The nanobody covered a strand and the neighboring helices of PTS sugar transporter subunit IIBC from Eubacteriales, a surface where acidic side chains lie among isoleucines, valines and tyrosines. All structures and binding effects described here were inferred by computation, not observed.

Target sequence: MNNIVVICEDINCGNKLQESAKEFNYNIEFEIQNEDTIINEISEKDIKDASAVLFVINKGIEEVNEIERFIDVEYYEVEPCIALENPKQVISEIIADLN

Starting nanobody: QVQLVESGGGLVQAGGSLRLSCAASGRTDNISIMGWYRQAPGKQRELVAAIFSDGTTVYGDFVKGRFTISRGNAKNTVYLQMNSLSVEDTAVYYCAARVRTISESLRIVSFRNRYWGQGTQVTVSS

Here is the predicted structure of the unmutated complex.
Amino acid sequence: MNNIVVICEDINCGNKLQESAKEFNYNIEFEIQNEDTIINEISEKDIKDASAVLFVINKGIEEVNEIERFIDVEYYEVEPCIALENPKQVISEIIADLN
Amino acid sequence: QVQLVESGGGLVQAGGSLRLSCAASGRTDNISIMGWYRQAPGKQRELVAAIFSDGTTVYGDFVKGRFTISRGNAKNTVYLQMNSLSVEDTAVYYCAARVRTISESLRIVSFRNRYWGQGTQVTVSS
């Protein structure tokens, strides 16, 4: 299954990436982490089944809530501003690196 | 480009303790996560413990406080202190490291590059 899980700080980043991934036949599910709050928490099963996890965050991945869910998956980080300005290119570059 | 060498495995009686070491060499400047995995006969490889560059640690649920991962002063060595060992802990223990790479075009950071040691056998006798 061609799925990417996104962990982001802002719903706009999640929505733009989700829309952009459709052009590459990838589905995106996204979870929003805002300080100590998790919105739309993605299950461990969906994380383990994903082709990759993309963190769209300004903090280090070690500061992500419940980071143990992600320790065994392929993952990437990008700054939120880059993802907002270049969502298609971010997705295409990750897909190319995966394949 | 990164080599990992484990040591410290062996035979130990139930209830005993053992300390594993893993030394990384080669291009180690971008190692972001080091840790230990194990694989028992007929089972899938599972996380034992991992330590991030900032010292944050993660443990597998089966550890239940019995094992402790730590980093040496040289930063390229990690240790796994295993206490209160039982027969169920018998497995090959593998050191693993993840390396950060950054794309030059969009500064996307990848953590895909993972390296594995050859493994060290831990056998717990009753």

Numbering is sequential along each chain, with no antibody scheme, and every substitution was in the nanobody.

In round 1, Arg100 to Pro with Phe111 to Leu was predicted to have essentially no effect, so the start remained the working design. In CDR3, neither residue at 100 made a steady contact. Leu111 lost target Ile61 but kept its packing and backbone hydrogen bond with target Tyr75, which may have sufficed.

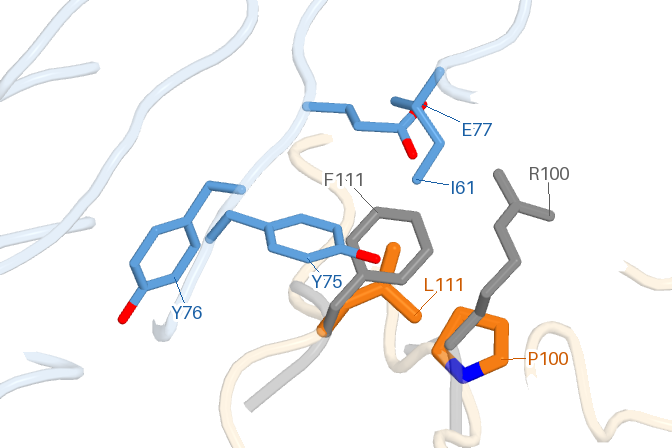
Phe111 to Leu and Arg100 to Pro, old side chains gray and new orange, with target Ile61, Tyr75, Tyr76 and Glu77 in blue. Each close-up shows one of several predicted models, with close polar atoms joined by dashes; the discussion ignores those that don't recur across predictions.

What Asp54 to Asn and Leu106 to Gly did in round 2 was greatly strengthen predicted binding, and both were kept. In CDR2, Asn54 removed a negative charge beside target Glu62. In CDR3, Gly106 gave up the leucine's contacts, while neighboring Arg107 settled against target Ile82, Gln89 and Glu93. Relieved repulsion, a rearranged loop or both could explain the gain.

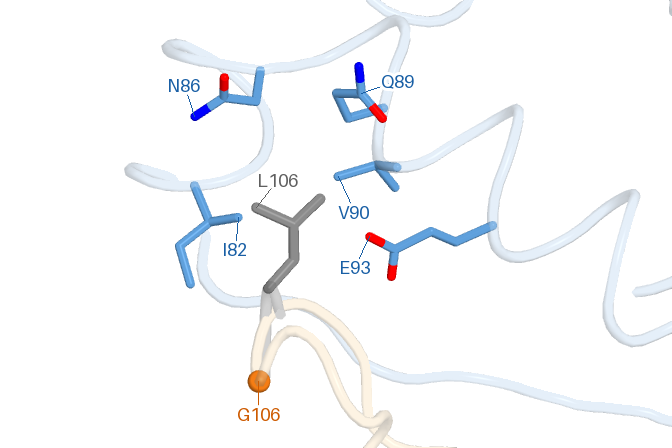
Leu106 to Gly, with target Ile82, Asn86, Gln89, Val90 and Glu93.

Ser110 to Arg, in round 3, seemed to hurt modelled binding and was dropped. The arginine formed a salt bridge with target Asp97, but nanobody Arg112 lost its hold on that residue's backbone and on target Tyr76 and Leu98. The two arginines probably competed for one site.

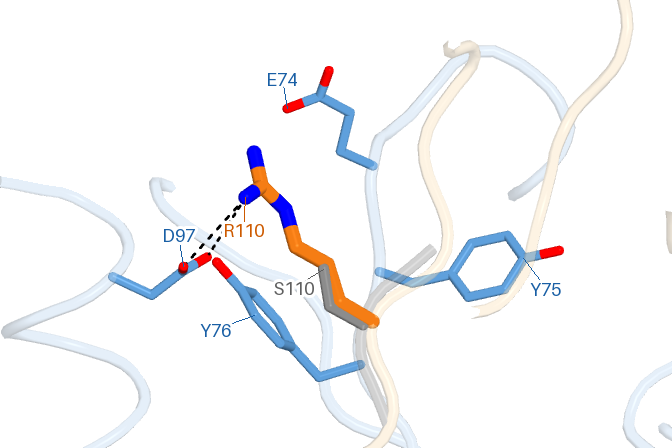
Ser110 to Arg, with target Glu74, Tyr75, Tyr76 and Asp97.

Once Val109 to Tyr and Phe111 to Arg were made in round 4, the predicted interaction was badly undermined, and neither was kept. Both backbone hydrogen bonds to the target strand survived. Arg111 gained a salt bridge to target Glu77 but lost Ile61, suggesting that charge was a poor exchange for hydrophobic packing, though the tyrosine may also have contributed.

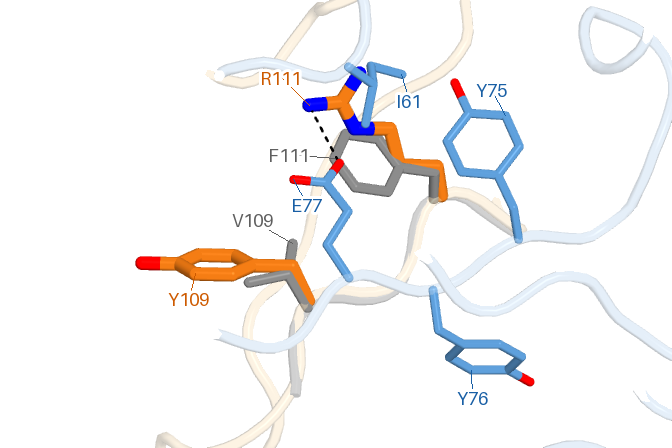
Phe111 to Arg and Val109 to Tyr, with target Ile61, Tyr75 and Glu77.

In round 5, the expected effect on affinity of Arg98 to Tyr with Arg107 to Tyr was strongly detrimental, so both CDR3 arginines stayed. Tyr98 bonded to the backbone of target Ile71, whereas arginine had also reached Val73 and lain against Tyr75. Tyr107 forfeited a salt bridge to target Glu93. Either loss could matter on so acidic a surface.

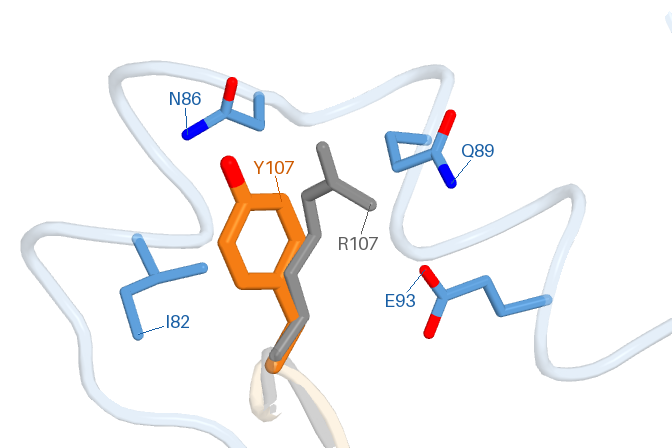
Arg107 to Tyr, with target Ile82, Asn86, Qln89 and Glu93.

Round 6 brought Thr56 to Asn and Ile108 to Met; relative to the working design, computed binding deteriorated, and the pair was discarded. Position 56 only grazed target Glu62 either way. In CDR3, Met108 traded target Tyr76 for Val90, and its flexible chain may have fitted this hydrophobic patch less well.

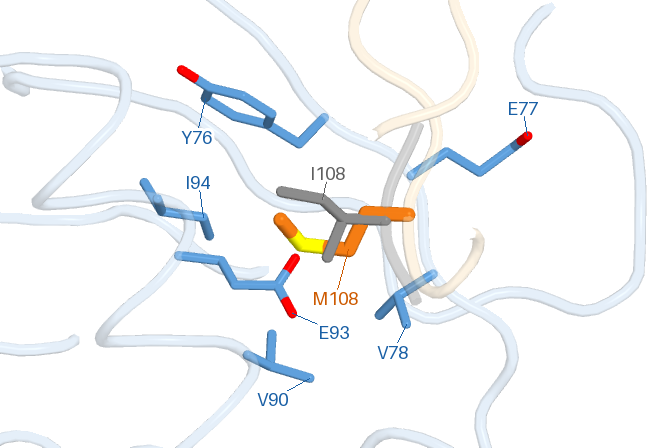
Ile108 to Met, with target Tyr76, Val78, Val90 and Ile94.

Arg98 to Met with Arg112 to Lys, in round 7, was predicted to be unfavorable and was set aside. Methionine's side chain could not donate the hydrogen bonds to the backbone of target Ile71 and Val73. Lys112 kept a salt bridge to target Asp97 but lost the one to Glu74.

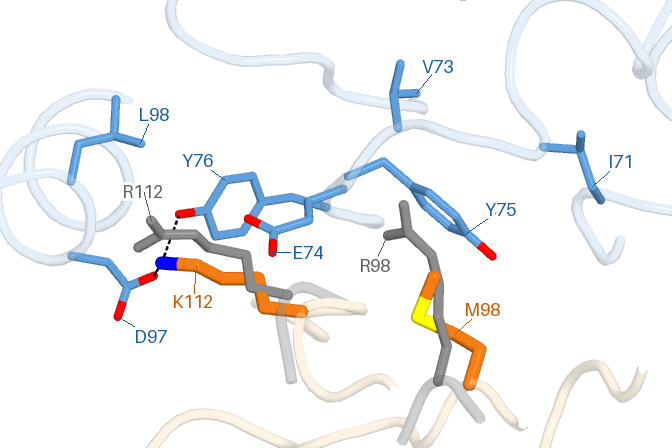
Arg112 to Lys and Arg98 to Met, with target Ile71, Val73, Glu74 and Asp97.

Ile108 to Phe and Arg112 to Lys left predicted binding about as it was in round 8, and the working design stood. Phe108 retained the isoleucine's partners except target Val78, while Lys112 lost both salt bridges. That tolerance points toward Met98 as the previous round's problem, unless the phenylalanine was compensating here.

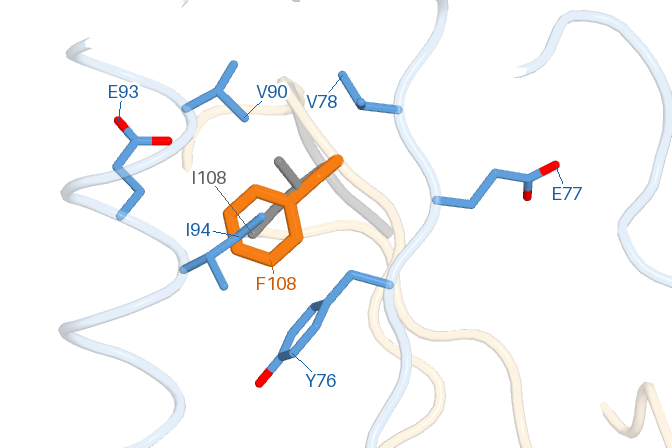
Ile108 to Phe, with target Tyr76, Val78, Glu93 and Ile94.

In round 9, Ser32 to His seemed to help modelled binding and was carried forward. This CDR1 serine had made no lasting contact, whereas histidine rested against target Tyr75 and hydrogen-bonded to it. The longer reach of a polar ring likely explained the gain, even as nanobody Ile33 loosened from target Ile71.

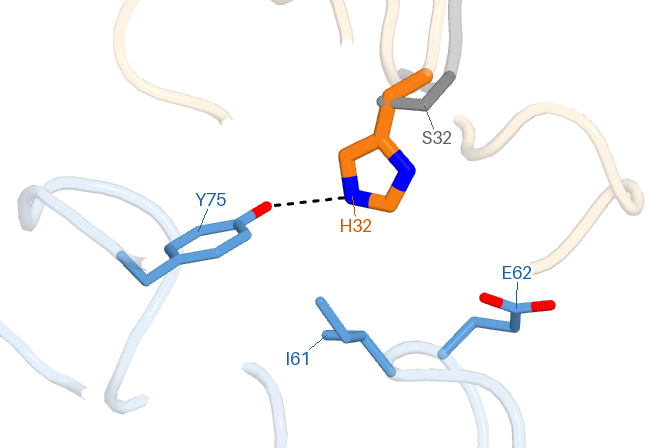
Ser32 to His, with target Ile61, Glu62 and Tyr75.

With Phe52 to His and Ser105 to Tyr in place for round 10, the computed interaction was severely weakened, and both were dropped. In CDR2, the more polar His52 lost target Ile67 and Ile71, and nearby contacts with Glu62 thinned. In CDR3, Tyr105 touched target Glu93 without the serine's hydrogen bond. Either change could have been responsible.

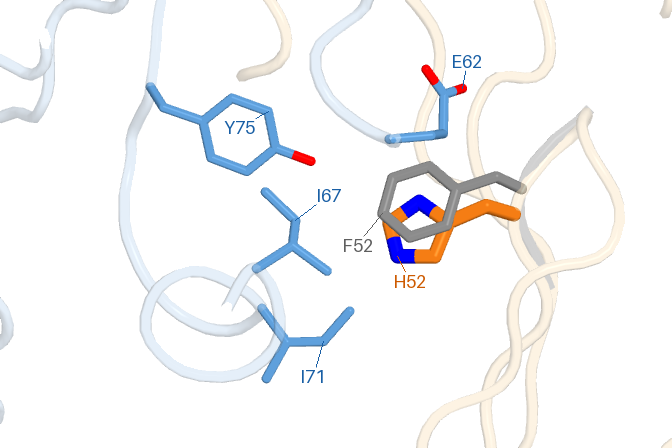
Phe52 to His, with target Glu62, Ile67, Ile71 and Tyr75.

In round 11, Ile108 to Val with Arg114 to Gln had no appreciable expected effect on affinity, and neither was adopted. The shorter valine lost target Val78 and Ile94 but still met Tyr76, Val90 and Glu93. Nanobody Arg114 had only brushed the target, so there was presumably little to lose.

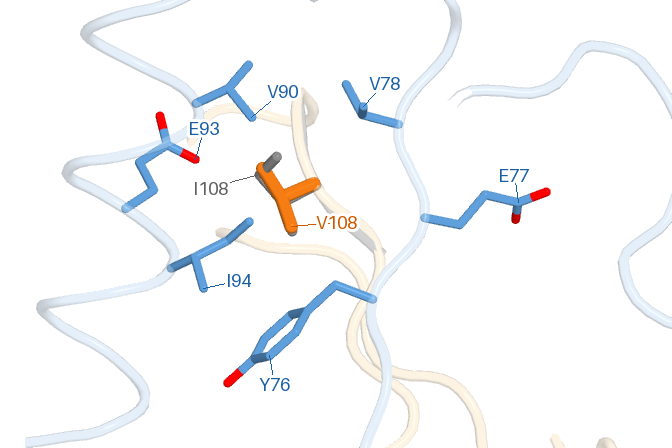
Ile108 to Val, with target Tyr76, Val78, Val90 and Ile94.

Round 12 brought Ile33 to Leu and Asn54 to Arg; predicted binding improved, and both joined the working design. Leu33 restored CDR1 packing against target Ile71. The backbones of nanobody Arg54, Gly55 and Thr56, along with the threonine hydroxyl, now hydrogen-bonded to target Glu62. Arg54 formed no salt bridge, so any contribution may have come through loop shape or general charge attraction.

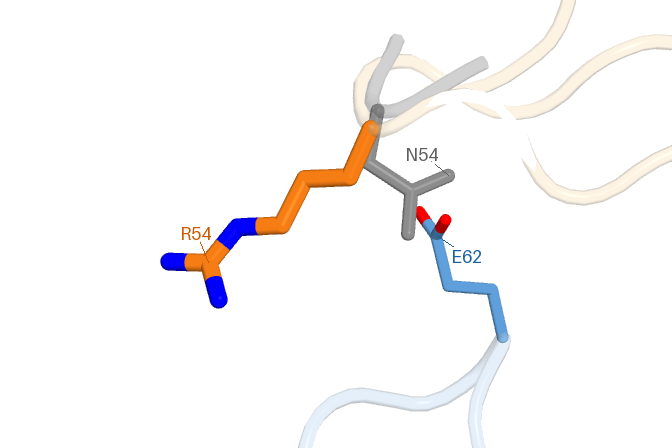
Asn54 to Arg, with target Glu62.

His32 to Tyr with Arg54 to Asp, in round 13, was computed to be unfavorable and was not retained. Tyr32 exchanged target Tyr75 for hydrogen bonds to Ile61 and Glu62. Asp54 put a like charge back beside target Glu62, and the CDR2 hydrogen bonds to it vanished, consistent with repulsion.

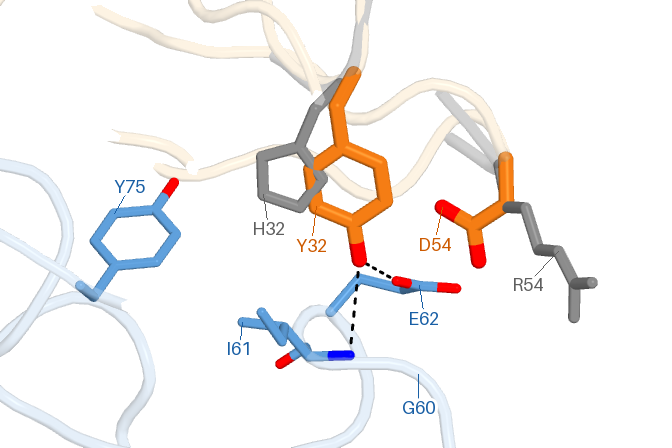
His32 to Tyr and Arg54 to Asp, with target Ile61, Glu62 and Tyr75.

In round 14, Val58 to Ile and Arg107 to Lys left modelled binding much the same, so the working design stayed. Ile58 added a CDR2 contact with target Ile67. Lys107 lost the salt bridge to target Glu93 but hydrogen-bonded to Gln89, and keeping the positive charge may have cushioned the change.

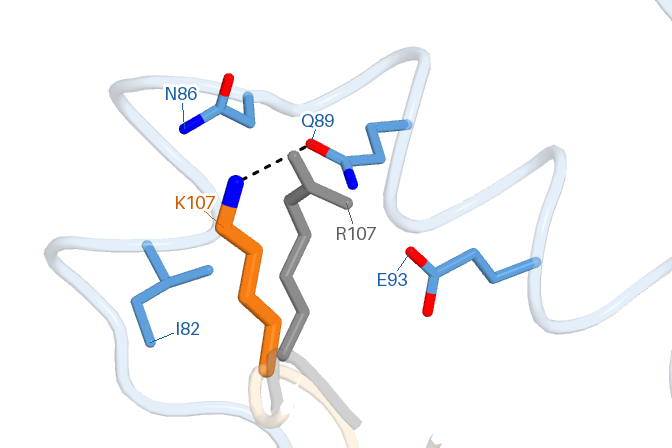
Arg107 to Lys, with target Ile82, Asn86, Gln89 and Glu93.

His32 to Ile with Arg107 to Phe, in round 15, appeared to hurt predicted binding greatly and was discarded. Ile32 scarcely reached target Tyr75, Phe107 lost target Glu93, and several CDR2 bonds to target Glu62 disappeared. Both aromatic replacements at 107 thus accompanied large losses, though neither was tested alone.

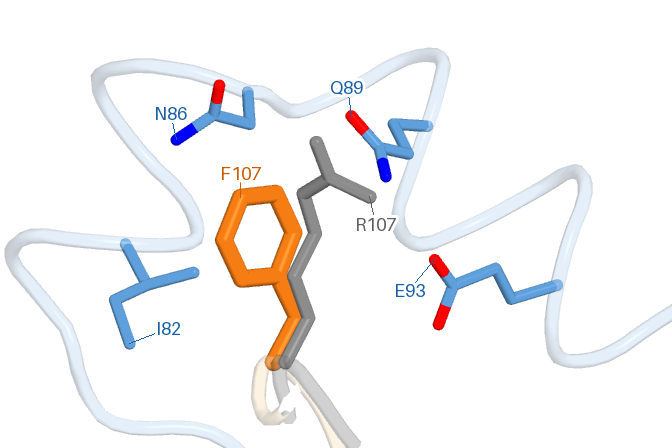
Arg107 to Phe, with target Ile82, Asn86, Gln89 and Glu93.

Once Phe111 to Val was made in round 16, the predicted interaction weakened, so phenylalanine stayed. Valine kept the backbone bond and packing with target Tyr75 but lost Ile61, Tyr76 and Glu77. Since leucine had been tolerated in an earlier background, valine was perhaps too short, or awkwardly branched.

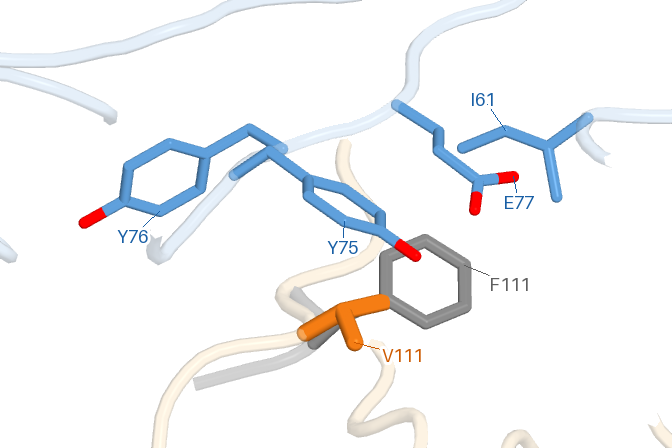
Phe111 to Val, with target Ile61, Tyr75, Tyr76 and Glu77.

The best design overall came from round 12 and was predicted to bind far better than the start, with a confidently modelled interface. It carried Ser32 to His, Ile33 to Leu, Asp54 to Arg and Leu106 to Gly.

Final nanobody: QVQLVESGGGLVQAGGSLRLSCAASGRTDNIHLMGWYRQAPGKQRELVAAIFSRGTTVYGDFVKGRFTISRGNAKNTVYLQMNSLSVEDTAVYYCAARVRTISESGRIVSFRNRYWGQGTQVTVSS

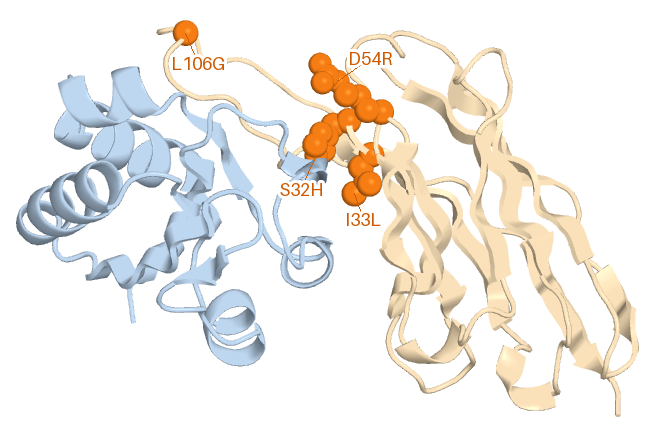
The final complex, target pale blue and nanobody pale orange, with side chains that differ from the start as orange spheres.

The predictions favored a CDR3 that paired with the target strand through the backbone at 109 and 111, with a sizeable hydrophobic side chain at 111 and Ile, Val or Phe at 108. Around these they favored Arg98 for bonding to the target backbone, Ser105, and Gly106 followed by a positive residue. Arg112 supplied salt bridges, though lysine could be tolerated. In the other loops, they favored His32 against target Tyr75, hydrophobic Leu33 and Phe52 over target Ile71, and a neutral or positive residue at 54 beside target Glu62. The clearest things to avoid were arginine at 110 and valine at 111. Paired substitutions also argued against an acid at 54, histidine at 52, aromatics at 107, arginine at 111 and the loss of Arg98.